Scientist: The starting design is an antibody Fv, and its target is a bacterial DUF2442 domain-containing protein.

Target: MNPRIKQVIPRDDYKLLLFFTNGEKGVYDCLHLLDFGVFKELQDKNYFKLAKALHGTVVWPHEQDICPDTLYLDSVKENA

Starting design: VH: EVKLVESGGGLVKPGGSLKLSCAASGFTLSSLILSWIRQTPEKRLEWVATILDTSSDTYYPDSVKGRFTISKDNARNTLYLQMSSLRSGDTALYYCTRMSSSLLGLTVWGQGTTVTVSS VL: DVLMTQTPLSLPVSLGDQASISCRSSQSLLNSILGNRLEWYLQKPGQSPKLLIYKASNRFSGVPDRFSGSGSGTDFTLKISRVEAEDLGVYYCFQSSNESFTFGSGTKLEIK

This is the structural model for those sequences.
Amino acid sequence: MNPRIKQVIPRDDYKLLLFFTNGEKGVYDCLHLLDFGVFKELQDKNYFKLAKALHGTVVWPHEQDICPDTLYLDSVKENA
Amino acid sequence: EVKLVESGGGLVKPGGSLKLSCAASGFTLSSLILSWIRQTPEKRLEWVATILDTSSDTYYPDSVKGRFTISKDNARNTLYLQMSSLRSGDTALYYCTRMSSSLLGLTVWGQGTTVTVSS
Amino acid sequence: DVLMTQTPLSLPVSLGDQASISCRSSQSLLNSILGNRLEWYLQKPGQSPKLLIYKASNRFSGVPDRFSGSGSGTDFTLKISRVEAEDLGVYYCFQSSNESFTFGSGTKLEIK
């Protein structure tokens, strides 16, 4: 089971800085999502910044969420 | 090297079913937007199905909605297309493809697998 | 659905000529964040399609600089400044907006 999201810091360039439960950090790029379904709302930077860590993943107020396995596997990791 | 290999094509009667597979190597399927694109005998390219990496949400054109299901198995690193209620208009060469997150383009294509729907 | 109208359907040329292919969409493909959601692909005989141009004007890695894309919104053009034998095949424009993907009907580039 992949590590879960402990903390998220949304950035102005539609990227998420992720802190995982195993102490790793990663950057996830949301750009490819912005034209799909409920994720179109993320194009508004003020709304994008409302991302928070909840129950091991990243969620937004209108119930957009991202699979935690995807966040871990697809983020660019920062080495310790 | 990044590679996609389709399989499972064949001859099937109208009304029948067929499941296509696309084996990925050199990357994980949980990573990007994955699609099935088909090429008709008239050489037109038609989109068939897309699955998102984030929530496994799926998208289909009206021509196949309700008949085709895209899915993936991360443990086997394989993308699938389950086809049902097949008709002659579904005859095509079926490709799987991956969209690059940085370029937002279809940068990886397989060689395709042929589906022929004939009485 | 976004309709993609590609012209011409067949484009006979001599080697060394300039070639120009037009693609028009029924809706604007310009996204304020993502840019133009328009791509060009080449399919050579017996091969799968290969990406040439993404975001309307950017050449993919390994694509010669004789290929150029231009246009924005609804009208797009692919130009080949000096056609070589390896450029022969079918060219497709492609859009990926509004949760749907649409290819143009194709332009066959062939030697006259």

How does it sit on the target?

Colleague: The prediction cannot place it with any confidence. Every structure and outcome we discuss is computed, not measured. Binder residues are marked HC for heavy chain or LC for light chain, and unmarked residues are the target's. Numbering is sequential along each chain and follows no antibody scheme.

Scientist: The first round makes HC p.Leu32Asp, HC p.Thr54Leu and LC p.Ile33Lys, with no known contacts to go on. Does predicted binding go down?

Colleague: Yes, it goes down, so the start remains the incumbent, our best design so far. The variant has no reliable placement either, so contacts cannot say why.

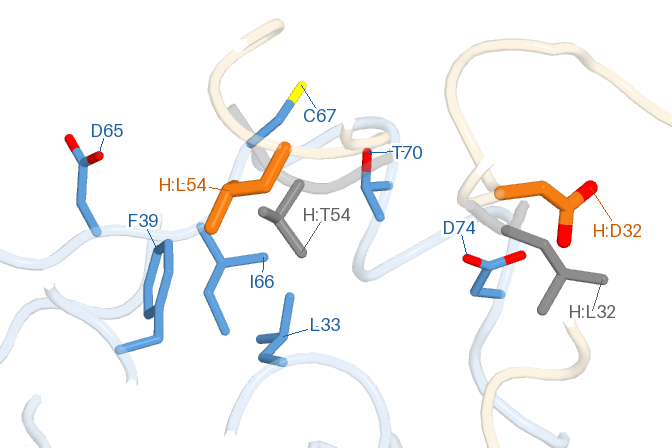
HC p.Thr54Leu and HC p.Leu32Asp near target Leu33, Phe39 and Asp74, with old side chains gray, new ones orange and target residues blue. In every panel, a dashed line is a polar contact in that particular model; the discussion ignores those that don't recur across predictions.

Scientist: Do HC p.Ser55Lys in CDR-H2 and LC p.Glu99Leu in CDR-L3 favor binding or disfavor it?

Colleague: They are predicted to disfavor it. Both shift the charge toward positive, but the pose stays too uncertain to blame that.

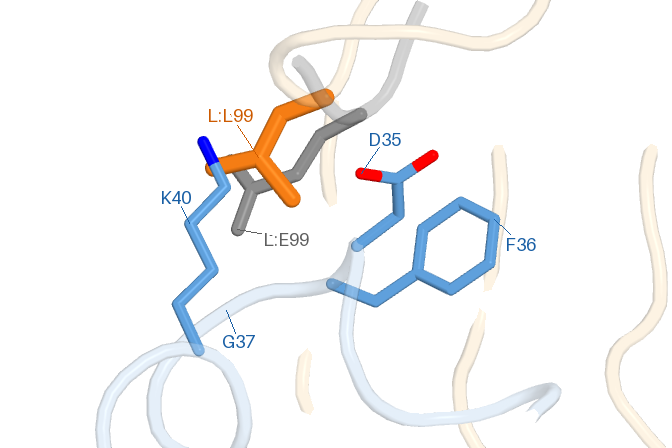
LC p.Glu99Leu near target Asp35, Phe36 and Lys40.

Scientist: How is the favorability of binding affected by HC p.Ser31Asp, HC p.Thr54Asp, HC p.Tyr59Asn and LC p.Asn31Val?

Colleague: It falls in the prediction. Two acids arrive and an aromatic ring goes, with no dependable pose to show which matters.

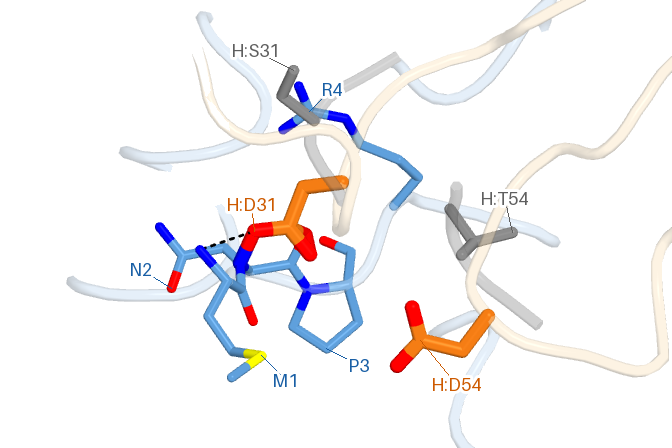
HC p.Thr54Asp and HC p.Ser31Asp near target Met1 to Arg4, with the old binder laid onto the new pose.

Scientist: Is HC p.Ser31Asp alone, in CDR-H1, deleterious to binding?

Colleague: No, it is predicted to be about neutral. Placement remains unresolved, and the substitution is not kept.

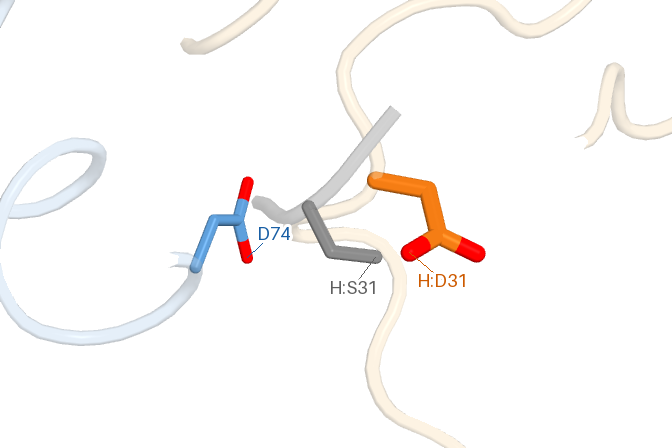
HC p.Ser31Asp near target Asp74.

Scientist: Does HC p.Thr54Met, in CDR-H2, raise, lower or preserve binding?

Colleague: It lowers predicted binding. The pose is still unsettled, so a long hydrophobic side chain here is apparently not enough.

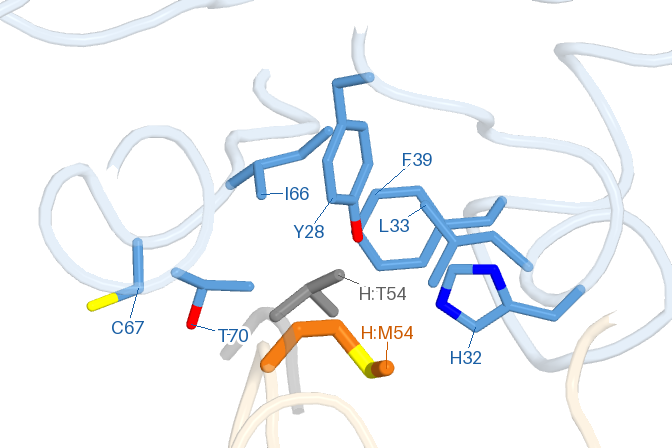
HC p.Thr54Met near target Leu33, Phe39 and Ile66.

Scientist: How do HC p.Ile33Leu and LC p.Ile33Met, in each chain's first CDR, alter the interaction?

Colleague: The modelled interaction is diminished. Both changes are conservative, and there are no trustworthy contacts to explain the loss.

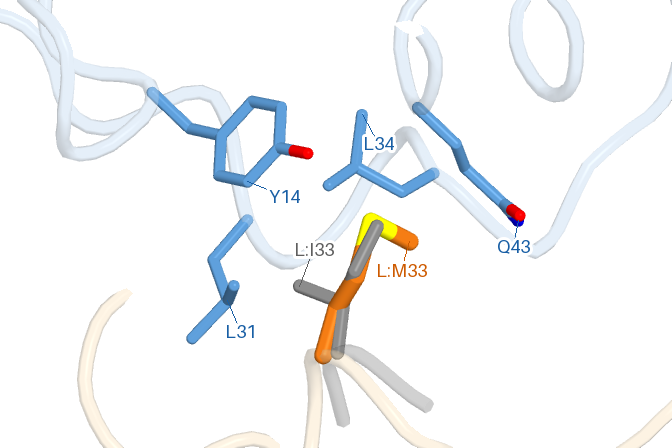
LC p.Ile33Met near target Tyr14, Leu34 and Gln43.

Scientist: After HC p.Ser31Thr and HC p.Thr54Val, does binding go down?

Colleague: No, predicted binding goes up, and this becomes the incumbent, now with a defined pose. HC Val54 nestles against Leu33, Phe39, Ile66 and Thr70, and its backbone hydrogen-bonds to that of Cys67. HC Thr31 only grazes Asp74. Valine replaces threonine's hydroxyl with a methyl, which probably suits this largely hydrophobic pocket without the length of leucine or methionine. Neither substitution is tested alone, though.

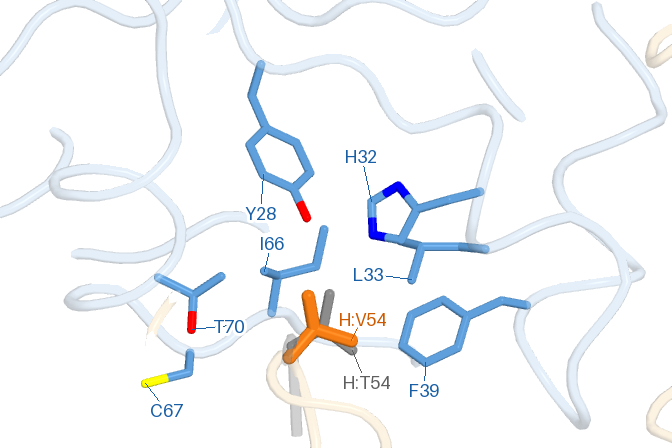
HC p.Thr54Val among target Leu33, Phe39, Ile66, Cys67 and Thr70.

Scientist: Next come HC p.Leu52Phe, HC p.Val54Tyr, HC p.Tyr59Trp and HC p.Leu104Gln. Besides the valine in its pocket, HC Leu52 touches Phe36 and Phe39, HC Tyr59 touches Phe36, and HC Leu104 touches His32. Is binding favored or disfavored?

Colleague: Strongly disfavored in the prediction, and the defined pose is lost. Tyrosine may overfill the pocket, but any of the four could contribute.

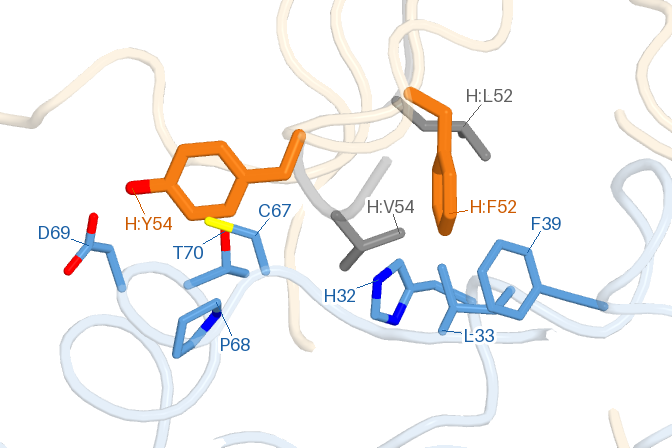
HC p.Val54Tyr and HC p.Leu52Phe near target Leu33, Phe39 and Cys67, with the variant laid onto the earlier design's pose.

Scientist: HC p.Thr31Ser and HC p.Val54Thr restore the starting residues, alongside HC p.Asp53Ser and LC p.Ser96Asn. HC Asp53 makes a backbone hydrogen bond to Thr70 and lies near the like-charged Asp74, while LC Ser96 brushes Asp35. What happens to the favorability of binding?

Colleague: It is computed to fall, and placement turns uncertain. Returning a hydroxyl to the pocket may outweigh any relief of charge repulsion.

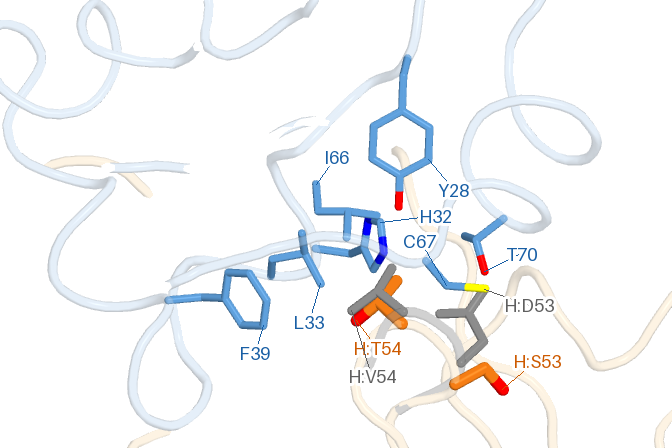
HC p.Val54Thr and HC p.Asp53Ser near target His32, Phe39 and Thr70.

Scientist: HC Ser101, in CDR-H3, rests against His32. Is HC p.Ser101Glu deleterious?

Colleague: Yes, it is predicted to be, and no clear pose survives. Nearby Asp74 might repel the new acid, at least in this background.

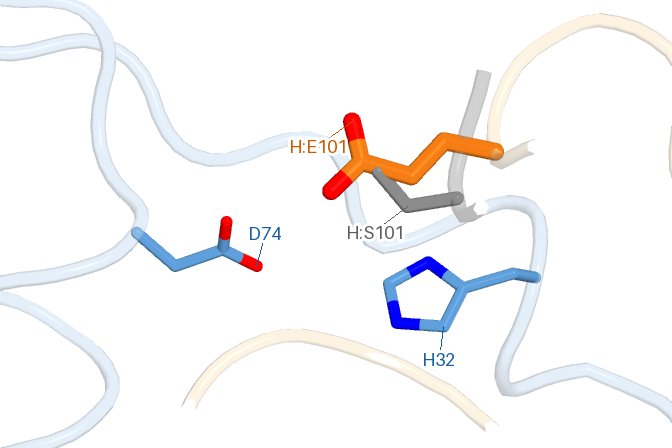
HC p.Ser101Glu near target His32 and Asp74.

Scientist: HC Met99, in the same loop, has no consistent target contact. Does HC p.Met99Arg raise, lower or preserve binding?

Colleague: It roughly preserves predicted binding, so the incumbent stays. The arginine finds no lasting partner either, although LC Leu34 gains contact with Asp35.

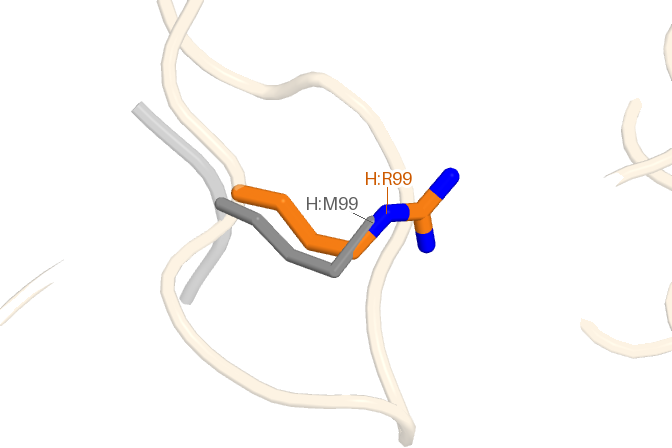
HC p.Met99Arg, with no target residue close enough to draw.

Scientist: In CDR-L1, LC Asn31 lightly touches Asp35 and Gln43, and LC Arg37 just reaches Asp35. How do LC p.Asn31Glu and LC p.Arg37Ser alter the interaction?

Colleague: It is greatly diminished in the prediction, and the binder loses its settled position. Adding an acid and removing a base beside Asp35 plausibly creates repulsion.

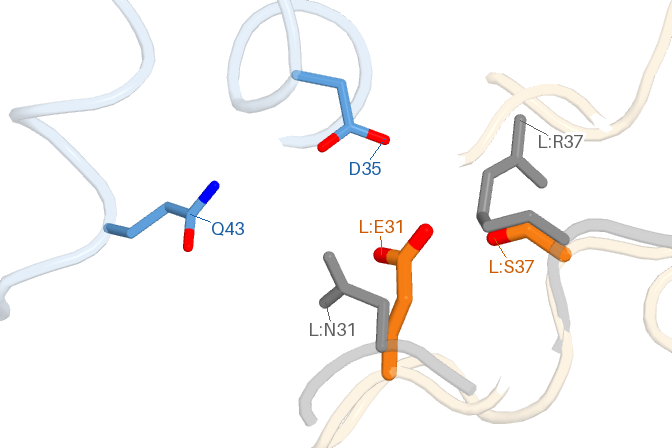
LC p.Asn31Glu and LC p.Arg37Ser near target Asp35 and Gln43, with the variant laid onto the earlier design's pose.

Scientist: This round combines HC p.Met99Arg and HC p.Ser101Glu with LC p.Ile33Val. LC Ile33 lies against Tyr14, Leu34 and Gln43. Does binding go down?

Colleague: No, it is predicted to rise, and all three enter the incumbent. LC Val33 keeps only Tyr14, and neither new HC residue holds a steady contact. Elsewhere, HC Leu103 meets Leu31, LC Asn31 hydrogen-bonds to Gln43 and LC Leu34 meets target Leu34, while HC Leu104 leaves His32. Singly, the HC substitutions are neutral and harmful, so perhaps their charges offset each other, or the smaller valine lets CDR-L1 settle.

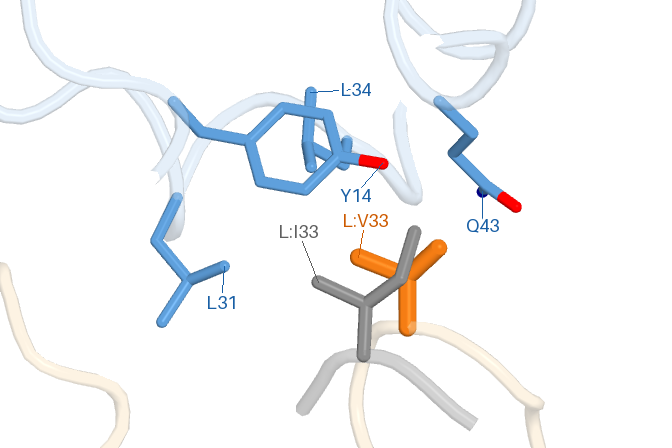
LC p.Ile33Val near target Tyr14, Leu34 and Gln43.

Scientist: LC Phe101, in CDR-L3, makes no stable contact. Does LC p.Phe101Trp favor binding or disfavor it?

Colleague: It favors predicted binding and is carried forward. The larger ring reaches Phe36, which likely explains the gain. HC Thr50 also meets Phe36, HC Tyr59 meets Gly37, and HC Arg99 hydrogen-bonds to the His32 backbone. Packing is lost between HC Leu103 and Leu31, LC Arg37 and Asp35, and LC Glu99 and Lys40.

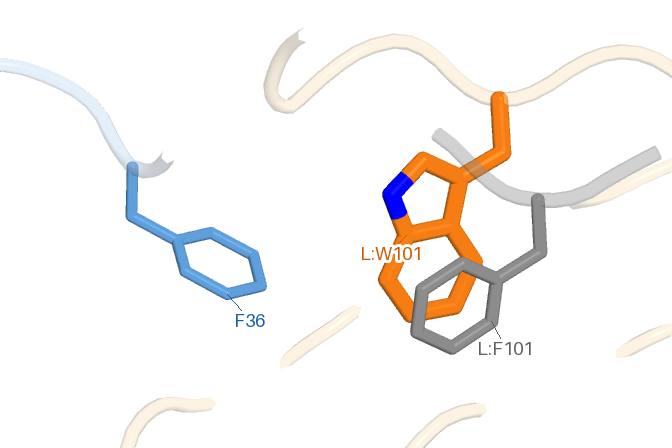
LC p.Phe101Trp beside target Phe36.

Scientist: HC Thr31 now contacts Leu73 and Asp74, LC Arg37 forms a salt bridge with Asp35, and LC Ser96 skims that same acid. How do HC p.Thr31Ser, LC p.Arg37Lys and LC p.Ser96Thr affect the favorability of binding?

Colleague: It goes down in the prediction. The new LC residues keep the old contacts. HC Ser31 gains a backbone hydrogen bond to Asp74 but loses Leu73, and HC Ser55 picks up Phe39. HC Tyr59 leaves Gly37, and HC Arg99 loses its His32 bond and a salt bridge to Asp35. These losses may outweigh the gains.

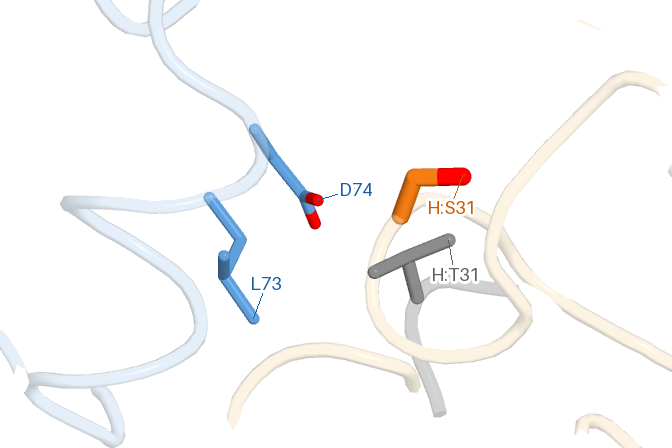
HC p.Thr31Ser beside target Leu73 and Asp74.

Scientist: Take HC p.Leu52Gln, HC p.Tyr59Phe, LC p.Arg37Gly and LC p.Ser96Arg. HC Leu52 covers Phe36 and Phe39, HC Tyr59 covers Phe36 and Gly37, and both LC residues face Asp35. Is the set deleterious?

Colleague: Yes, severely so in the prediction, with no reliable pose left. A polar amide against two phenylalanines and removal of the LC Arg37 salt bridge are both plausible causes.

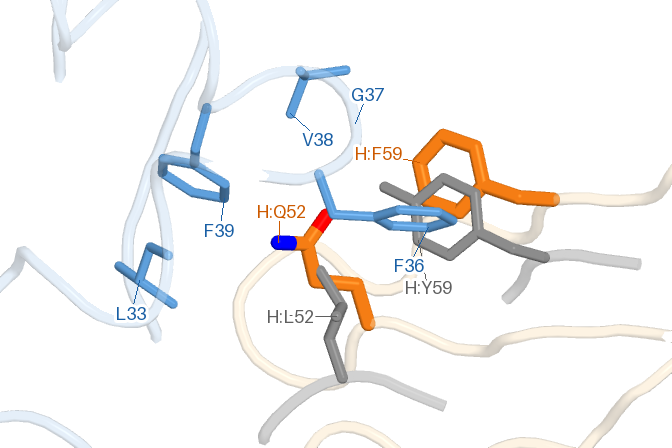
HC p.Leu52Gln and HC p.Tyr59Phe near target Phe36, Gly37 and Phe39.

Scientist: Now consider HC p.Leu32Ser, HC p.Tyr59Trp, HC p.Leu104Phe and LC p.Ser96Thr. In the incumbent, HC Leu32 has no regular partner, HC Leu104 is back against His32, and the other two sit as before. Is binding raised, lowered or preserved?

Colleague: Predicted binding is raised greatly, and all four join the incumbent. HC Phe104 spans Leu31 and His32, and HC Trp59 lies on Phe36. HC Ser32 still lacks a partner, and LC Thr96 only brushes Asp35. HC Ser30 gains a backbone hydrogen bond to Thr70, where HC Val54 also gains packing. HC Thr50 leaves Phe36, LC Val33 gives up a Gln43 contact, and HC Arg99 loses its salt bridge. The larger rings may cover the hydrophobic surface better, but no substitution is isolated, and HC Trp59 also appears in an earlier, much poorer variant.

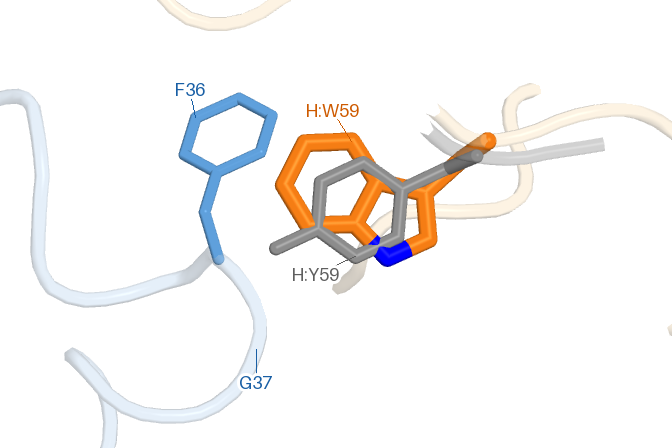
HC p.Tyr59Trp beside target Phe36 and Gly37.

Scientist: HC Val54 occupies its pocket, and LC Leu34 touches target Leu31, Leu34 and Asp35. How do HC p.Val54Ile and LC p.Leu34Ile alter the interaction?

Colleague: The modelled interaction is sharply diminished. HC Ile54 keeps the valine's contacts, while LC Ile34 loses Leu31 and HC Arg99 loses Phe36. Crowding in the pocket is possible, but these modest changes hardly explain so large a drop.

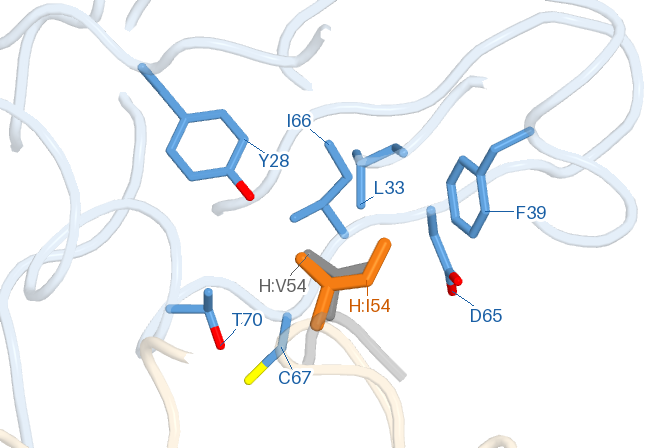
HC p.Val54Ile among target Leu33, Phe39, Ile66 and Thr70.

Scientist: Which design is best overall?

Colleague: The one from round seventeen, predicted to bind far better than the start and with a confident interface. It carries HC Thr31, HC Ser32, HC Val54, HC Trp59, HC Arg99, HC Glu101, HC Phe104, LC Val33, LC Thr96 and LC Trp101.

Final design: VH: EVKLVESGGGLVKPGGSLKLSCAASGFTLSTSILSWIRQTPEKRLEWVATILDVSSDTWYPDSVKGRFTISKDNARNTLYLQMSSLRSGDTALYYCTRRSESLFGLTVWGQGTTVTVSS VL: DVLMTQTPLSLPVSLGDQASISCRSSQSLLNSVLGNRLEWYLQKPGQSPKLLIYKASNRFSGVPDRFSGSGSGTDFTLKISRVEAEDLGVYYCFQTSNESWTFGSGTKLEIK

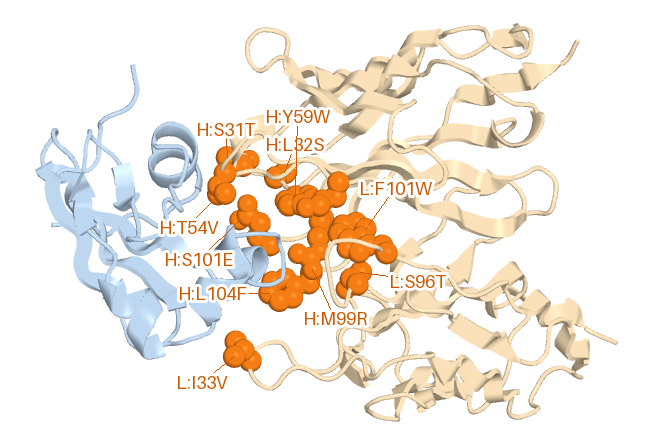
The final complex, with the target pale blue, the binder pale orange and side chains that differ from the start as orange spheres.

Scientist: What does this target want from a binder?

Colleague: The predictions favor a compact hydrophobe, HC Val54, in the pocket of Leu33, Phe39, Ile66 and Thr70, with its backbone paired to Cys67. They favor surrounding Phe36 with nonpolar side chains: HC Ile33, HC Leu52, HC Trp59 and LC Trp101, the last being the only gain traced to a single substitution. HC Phe104 and LC Leu34 cover the area around Leu31, and HC Thr31 reaches Leu73. Among polar contacts, they favor a base at LC 37 for Asp35, a neutral hydrogen-bonding residue at LC 31 for Gln43, and an acid at LC 99 for Lys40.

They disfavor designs with larger or polar residues at HC 54, a polar residue at HC 52, or a more negative CDR-L1 beside Asp35, though most of that evidence comes from combined substitutions. An acid at HC 101, near Asp74, is disfavored alone and appears in an improved design only alongside HC Arg99 and LC Val33.